Target, CoA-binding domain-containing protein: MPAIKEAAEAFLSHKRIAVTGVSRTPGSHGSNAVYQRLRERGYEAIAINPNAETVEGDPCYPSLGAVPGGVEAVVIGTRPDRALETVKEASSLGIGEVWMHRGPGGGSVDDAAAAWGREHGMTVIDGGCPLMFGPTADGGHKFMCALFKLSGNVPRSV

Starting binder: NLGPTPANLRRIGRIILRFLRAVAANLDDEEGLRAAKREFLRDVRRDDISKRAARAASYELARENPGDPTLQFRLRTFRIFVFLLQQRGEIRAN

Here is the predicted structure of the unmutated complex.
């Protein structure tokens, strides 16, 4: 199993990345922070929210299938009970990489969804957060990553 | 279960700061991080520090340092960390 750092770097090597669970209320969710950081760092980040037409001042799409031109990878930021349907949709669209992030206020990790994705040939990162790794990282989130490795909320391998 | 006496909070606060500094010094060193956790838990056991007491001390540190956003973020993260430790049975709730 690859180390989470290696998996995160591979994930973040893509350009067009969808982020689910981006709230219409600016800055209200960890997914909003991930979405904005991806944009700040030069990614083509695409927000997914079935209940909004815009988020963070940008167009928002109701599903992965509705994104013009598709995406290469998905950050899942919705509640855990919504993860499996997103993983299945990603699989049906040929999107092979998903990241179920786990932030300070809770998370998006569903073990059954992670298992399903891996069984269907997908790379699944089931914990941690894109803000902890690679081009999207900062010192604060690296500190959070270190601490959550000690509590078991950031997996060491995936 | 330590109450929120000023002396107790200051003592626990020093333990917290030592731990946070050790984590910050070892971000890329997993062995160093594990050692920092072991030392923190040793202090927790020695002084019978509960999650409640650690949280109270962390809020006192935050109040004493309003102009230090790095420490503010680290203290919020620390409070989540001790909650997670308590869920794992590594620190008592009260």
């Amino acid at each position: 199993m690859p180390a989470i750092k290696e998996a995160a770097e591979a994930f973040l090597s893509h350009k067009r990345i969808a982020v689910t669970g981006v709230s219409r209320t600016p800055g209200s969710h960890g997914s909003n922070a991930v979405y904005q950081r991806l944009r700040e760092r030069g990614y083509e980040a695409i927000a997914i929210n079935p209940n909004a037409e815009t988020v963070e001042g940008d167009p928002c799409y109701p599903s992965l299938g509705a994104v013009p031109g598709g995406v290469e990878a998905v950050v899942i930021g919705t509640r855990p009970d919504r993860a499996l349907e997103t993983v299945k949709e990603a699989s049906s669209l040929g999107i092979g990489e998903v990241w179920m992030h786990r932030g300070p206020g809770g998370g998006s990790v569903d073990d059954a969804a992670a298992a399903w994705g891996r069984e269907h040939g997908m790379t699944v990162i089931d914990g941690g957060c894109p803000l902890m790794f690679g081009p999207t990282a900062d010192g604060g989130h690296k500190f959070m990553c270190a601490l959550f490795k000690l509590s078991g909320n950031v997996p060491r391998s995936v | 279960n330590l109450g929120p006496t000023p002396a107790n909070l200051r003592r626990i606060g020093r333990i917290i700061l030592r731990f946070l500094r050790a984590v910050a010094a070892n971000l890329d060193d997993e062995e160093g991080l594990r050692a920092a956790k072991r030392e923190f838990l040793r202090d927790v056991r020695r002084d019978d520090i509960s999650k409640r007491a650690a949280r109270a001390a962390s809020y006192e540190l935050a109040r004493e340092n309003p102009g230090d956003p790095t420490l503010q973020f680290r203290l919020r993260t620390f409070r989540i960390f001790v909650f997670l430790l308590q869920q794992r049975g590594e620190i008592r709730a009260n």

All structures and binding effects described here were computed rather than measured, so experiments might show something different.

## Mutant 1: L33Y

L33Y: no real change in predicted binding. In helix 2 of the binder, L33 lay against the target's A146 and L150, and the tyrosine kept both partners. Nearby, binder D28 gained a salt bridge to target K142, and binder R34 settled against target L150 and R156. The site evidently had room for a ring, but the extra contacts brought no net benefit, and leucine stayed.

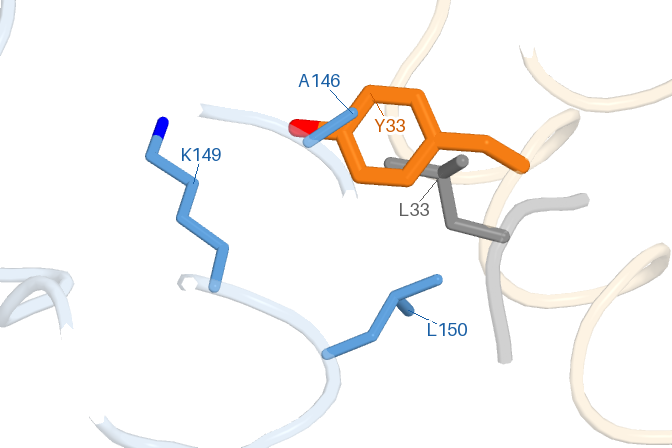
L33Y beside target A146, K149 and L150, with the old side chain in gray, the new one in orange and the target's residues in blue. Here and below, any dashes link polar atoms that lie close in one sampled model; some don't hold up in repeat predictions, and the text doesn't count them.

## Mutant 2: F81V

With F81V in the binder, predicted binding went down. From helix 4, F81 had reached across the target's L147, L150 and S151. Valine kept L147 and touched F148 but lost the other two. Binder L33 also came away from target L150, and binder L84 from target F148 and N153. A short, branched side chain probably could not fill the space left by the ring, so the substitution was dropped.

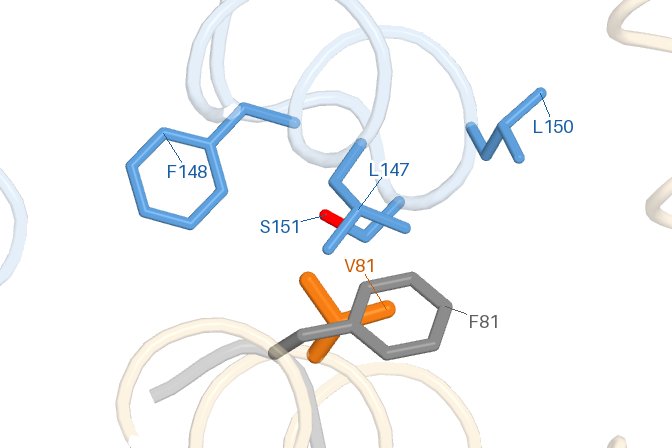
F81V with target L147, F148, L150 and S151.

## Mutant 3: A24I and F73Y

Grafting A24I and F73Y onto the running best left its modelled grip about the same. In binder helix 1, isoleucine met target F143 as alanine had. In helix 4, tyrosine kept the phenylalanine's packing on target G140 and M144 and added a hydrogen bond to the G140 backbone. Meanwhile, binder L27 lost target K142 and F143. A gain and a loss may have cancelled, or neither may have mattered much. The pair was not kept.

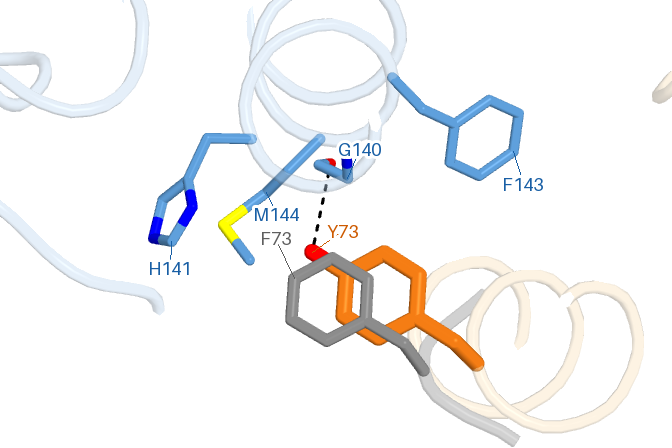
F73Y with target G140, H141, F143 and M144.

## Mutant 4: R74M

R74M: a weaker predicted binder. R74, in binder helix 4, rested on the target's F143, and so did methionine, so the contacts alone did not explain the drop. One possibility is that the positive charge mattered, since a cation can interact favorably with an aromatic ring. Arginine was retained.

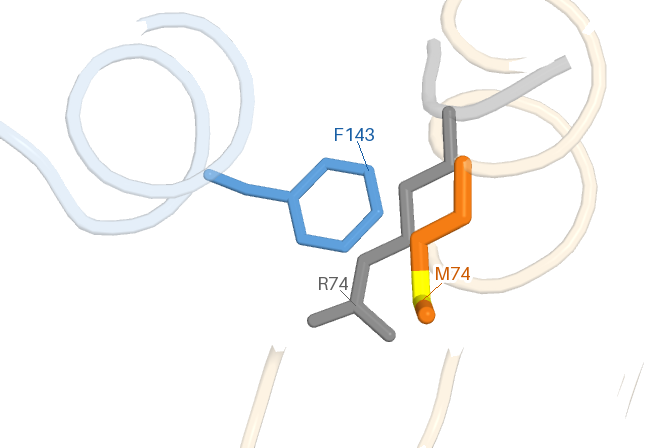
R74M next to target F143.

## Mutant 5: F81Y

When the binder carried F81Y, computed binding stayed roughly where it was. Tyrosine covered the same target residues as phenylalanine, L147, L150 and S151, although binder R88 no longer packed against S151. Set beside the valine result, this suggested that the ring's size and shape were what counted, with the hydroxyl merely tolerated. The running best kept F81.

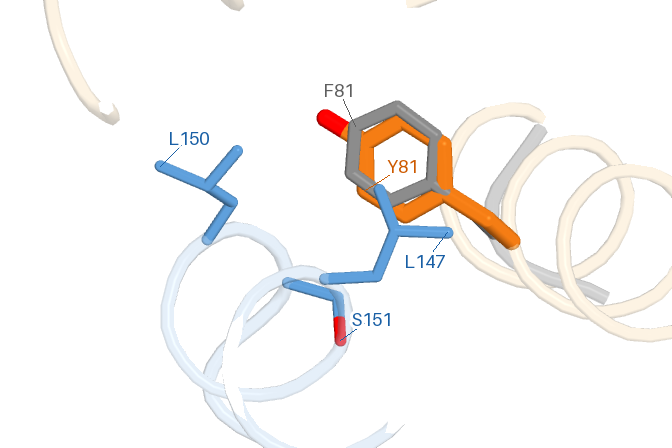
F81Y with target L147, L150 and S151.

## Mutant 6: E30V and F73V

Adding E30V and F73V to the running best loosened its predicted hold. E30, in binder helix 2, had formed salt bridges with target K149 and R156, whereas the uncharged valine only grazed R156. At binder position 73, valine lost target M144 and scarcely reached G140. Binder L84 also parted from target N153. Charge pairing and aromatic packing disappeared together, so the cost could not be assigned to either, and both substitutions were discarded.

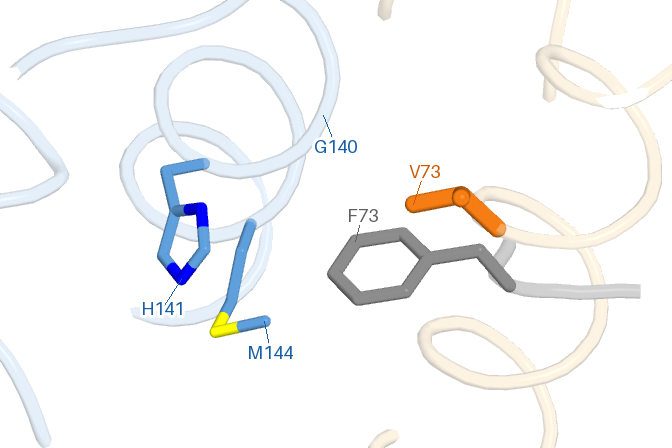
F73V with target G140, H141 and M144.

## Mutant 7: K37R

K37R: a far weaker binder, by prediction. K37, in binder helix 2, lay along the target's L150 and donated a hydrogen bond to its backbone. Arginine preserved the charge and the packing but lost that bond. The likely reading was that lysine's compact amino group fitted a spot that the longer arginine, with its flat, broad tip, could not use. Lysine stayed.

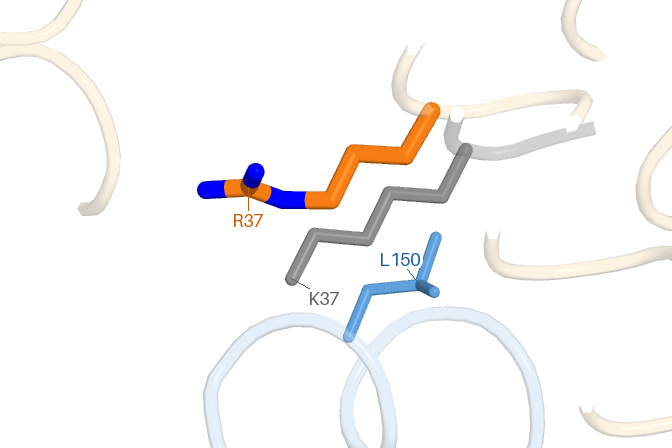
K37R beside target L150.

## Mutant 8: L27F

With L27F in place, expected binding was essentially unchanged. This residue sat in the loop between binder helices 1 and 2, against the target's K142 and F143. Phenylalanine made the same contacts as leucine, suggesting that either hydrophobic side chain could cover this patch. The substitution was not carried forward.

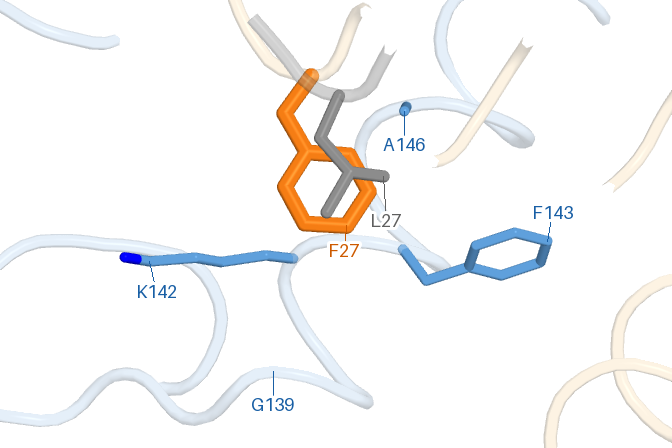
L27F with target G139, K142, F143 and A146.

## Mutant 9: F73Y and R74K

Grafting F73Y and R74K onto the running best made little difference to its predicted grip. Binder Y73 again added a hydrogen bond to the backbone of target G140 while keeping the packing on G140 and M144. Lysine took over arginine's contact with target F143. Its apparent tolerance, where methionine had cost something, fitted a preference for positive charge at position 74, though the tyrosine could have masked a loss. Neither was adopted.

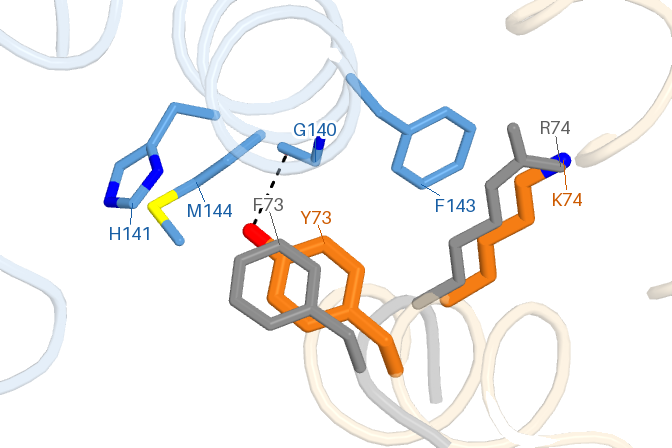
F73Y and R74K with target G140, H141, F143 and M144.

## Mutant 10: R34K and F81V

R34K with F81V: weaker modelled binding. R34, in binder helix 2, had sat close to the like charge of target R156, while lysine just brushed target L150. Binder V81 again traded target L150 and S151 for F148. Binder L33 lost target L150, and binder T77 and L84 both lost target F148. Because F81V had been unfavorable alone, it could account for the decline, and R34K clearly did not rescue it. The pair was dropped.

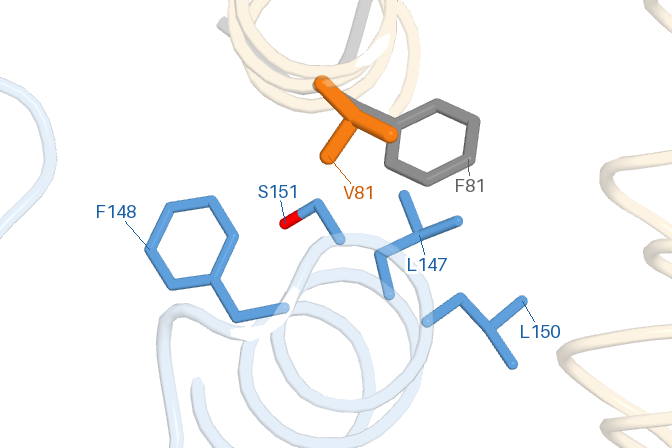
F81V in the double mutant, with target L147, F148, L150 and S151.

## Mutant 11: R88F

When R88F was made, predicted binding fell sharply. R88, in binder helix 4, had packed against target S151 and hydrogen-bonded to its backbone. The mutant could not be placed reliably on the target, so its contacts were unknown. A phenylalanine side chain cannot donate that bond, which plausibly explained the loss and echoed K37R: both removed a donor to the backbone at the end of the target's helix. R88 remained.

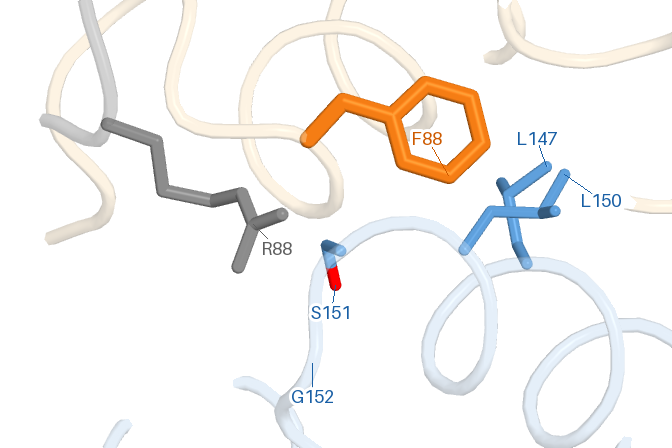
R88F laid onto the earlier design's pose, with target L147, L150, S151 and G152.

## Mutant 12: L20I and F83R

Introducing L20I and F83R improved the binder's predicted grip. In binder helix 1, isoleucine packed on target F143 just as leucine had. In helix 4, F83 had made no consistent contact with the target, and arginine only skimmed target P104. These small differences did not explain the gain, and neither substitution was tested alone. Both went into the new running best.

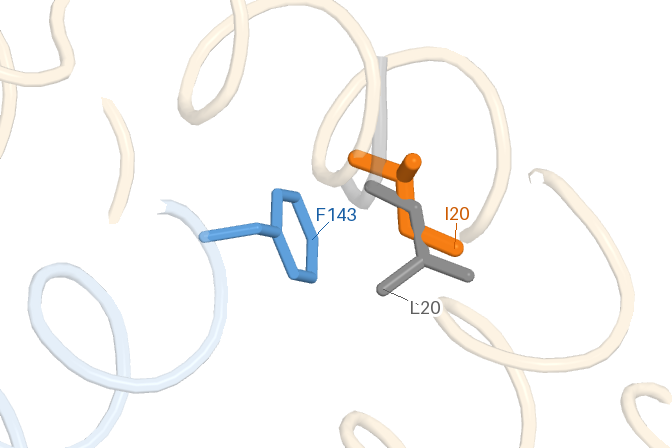
L20I next to target F143.

## Mutant 13: A24L and E30R

A24L with E30R: a poorer binder in the prediction. Binder E30 had been salt-bridged to target R156. Arginine packed against target K149 and R156 but brought its positive charge up to theirs. Leucine at binder position 24 kept target F143, yet binder L27 lost target K142 and F143, as it had in the mutant carrying A24I. Binder T77 also lost target F148. Charge repulsion was a reasonable suspect, though crowding at position 24 may have contributed. Neither substitution was kept.

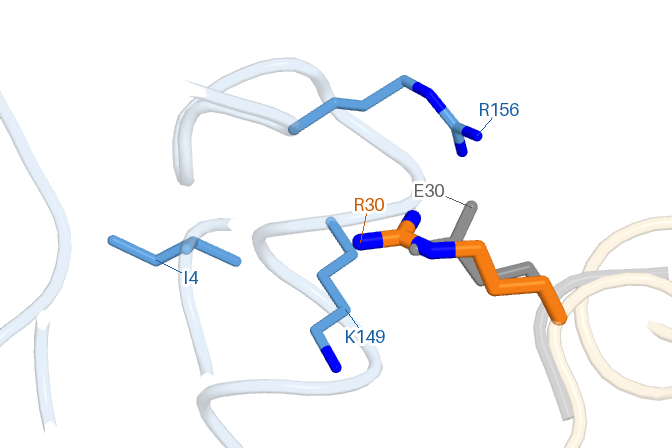
E30R with target I4, K149 and R156.

## Mutant 14: L33Y and L84A

With L33Y and L84A together, computed binding declined. Binder Y33 again kept target A146 and L150, and binder R34 gained a contact with L150. In helix 4, L84 had packed against target F148, S151 and N153, but alanine lost F148 and hardly reached the others. Binder T77 also lost F148, and binder R88 lost its hydrogen bond to the S151 backbone. Since L33Y had been neutral in the starting binder, shortening residue 84 was the likelier cause. The pair was set aside.

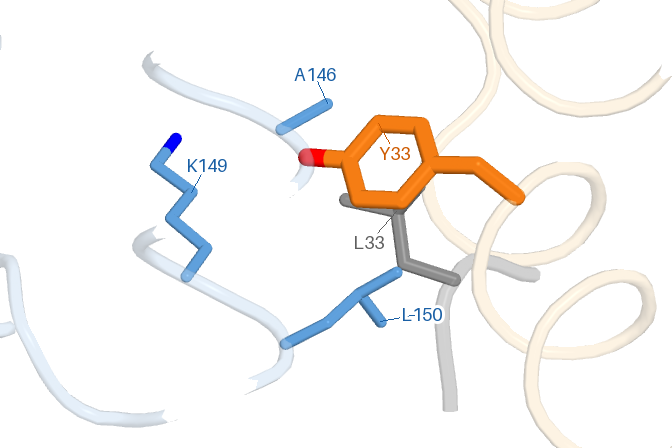
L33Y in the double mutant, with target A146, K149 and L150.

## Mutant 15: L33A

Grafting L33A onto the running best tightened its predicted grip. Alanine gave up the leucine's contact with target A146 and kept the one with L150, so added packing was not the explanation. Alanine favors helices and might have let binder helix 2 sit more comfortably, although the tolerance of tyrosine argued against simple overcrowding. This mutant became the running best.

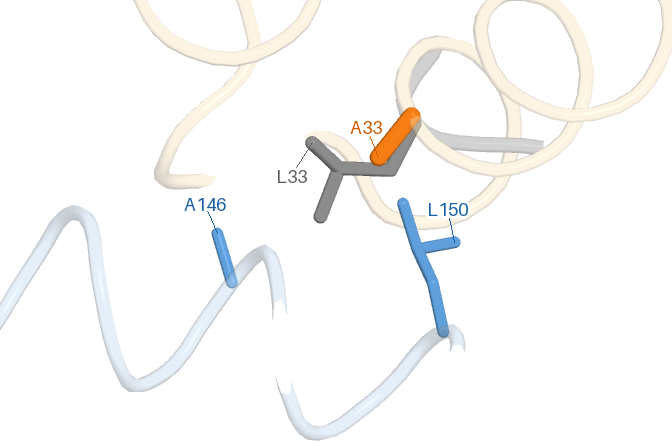
L33A with target A146 and L150.

## Mutant 16: V23F and R34Q

V23F with R34Q: much weaker predicted binding. V23, in binder helix 1, had nestled against target F143 and L147, and binder R34 had been near target R156. The mutant yielded no trustworthy binding pose. Glutamine would have removed a like-charge pairing, whereas phenylalanine may have been too bulky for the valine's place, but the two effects could not be separated. Both were discarded.

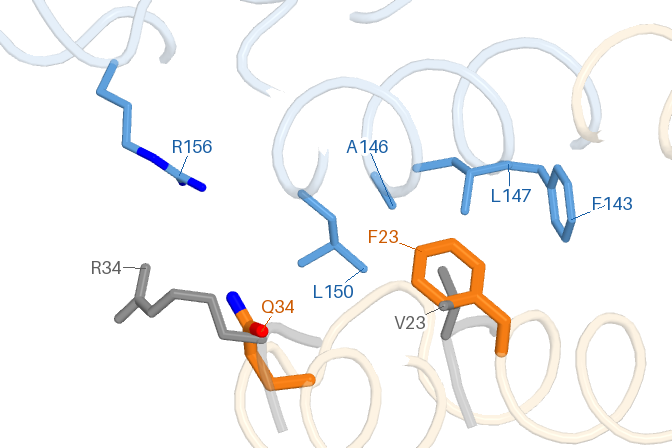
V23F and R34Q with target F143, A146, L147, L150 and R156.

## Mutant 17: R74Q

With R74Q in the binder, expected binding went down. Glutamine still lay against target F143, as arginine had. Both neutral replacements, one polar and one hydrophobic, had therefore kept the contact and fared worse, while the lysine-containing mutant had held level. That strengthened the inference that this position benefited from positive charge, and R74 stayed.

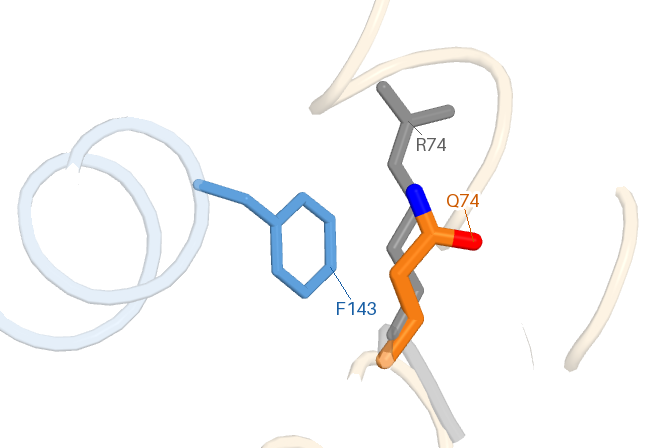
R74Q next to target F143.

## Mutant 18: L84Q

Placing L84Q on the running best strengthened its modelled hold. Glutamine preserved the leucine's packing against target F148, S151 and N153 and added a hydrogen bond to S151, which neighboring binder L85 now touched too. Unlike alanine, it was long enough to span this partly polar patch, and its amide probably suited the serine better than leucine's hydrocarbon tip. The substitution was kept.

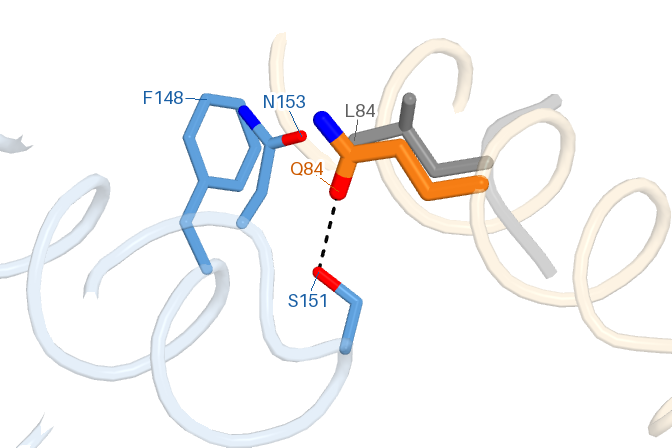
L84Q with target F148, S151 and N153.

## What the predictions favor

The best design overall carried L20I, L33A, F83R and L84Q. It was predicted to bind far better than the starting binder, with a confidently modelled interface.

Final binder: NLGPTPANLRRIGRIILRFIRAVAANLDDEEGARAAKREFLRDVRRDDISKRAARAASYELARENPGDPTLQFRLRTFRIFVRQLQQRGEIRAN

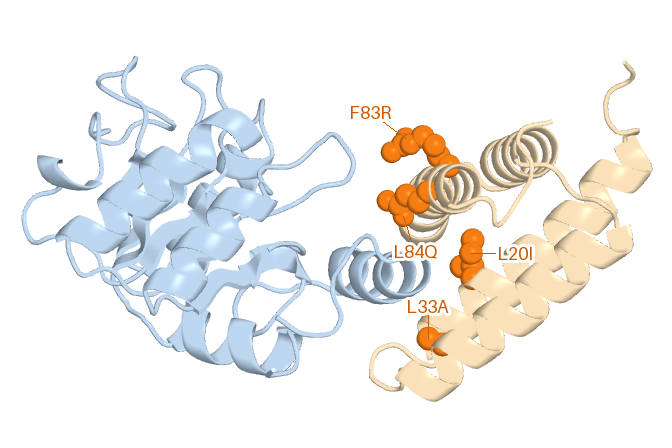
The final complex, with the target in pale blue, the binder in pale orange and the side chains that differ from the start as orange spheres.

The predictions favor a binder that covers the target's hydrophobic helical face, formed by F143, M144, L147, F148 and L150. Binder F19, I20, V23, A24, L27, F73, T77, I80 and F81 provided much of that cover. Position 81 wanted an aromatic ring, and position 73 probably did too. Position 33 did best as alanine, and the modest side chains at 23 and 24 seem safest left alone. I20 and R83 were favored as a pair, for reasons that remained unclear.

Around that core, the predictions favor well-placed polar groups: lysine at binder position 37 and arginine at 88 for the backbone of target L150 and S151, and glutamine at 84 for a further hydrogen bond to S151. They also point, less firmly, to a positive residue at binder position 74 beside target F143 and an acidic one at 30 facing target K149 and R156. The changes to avoid are shrinking residues 81 or 84, neutralizing 74, removing or reversing the charge at 30, and above all disturbing the backbone hydrogen bonds from 37 and 88, where even lysine to arginine carried a large predicted cost.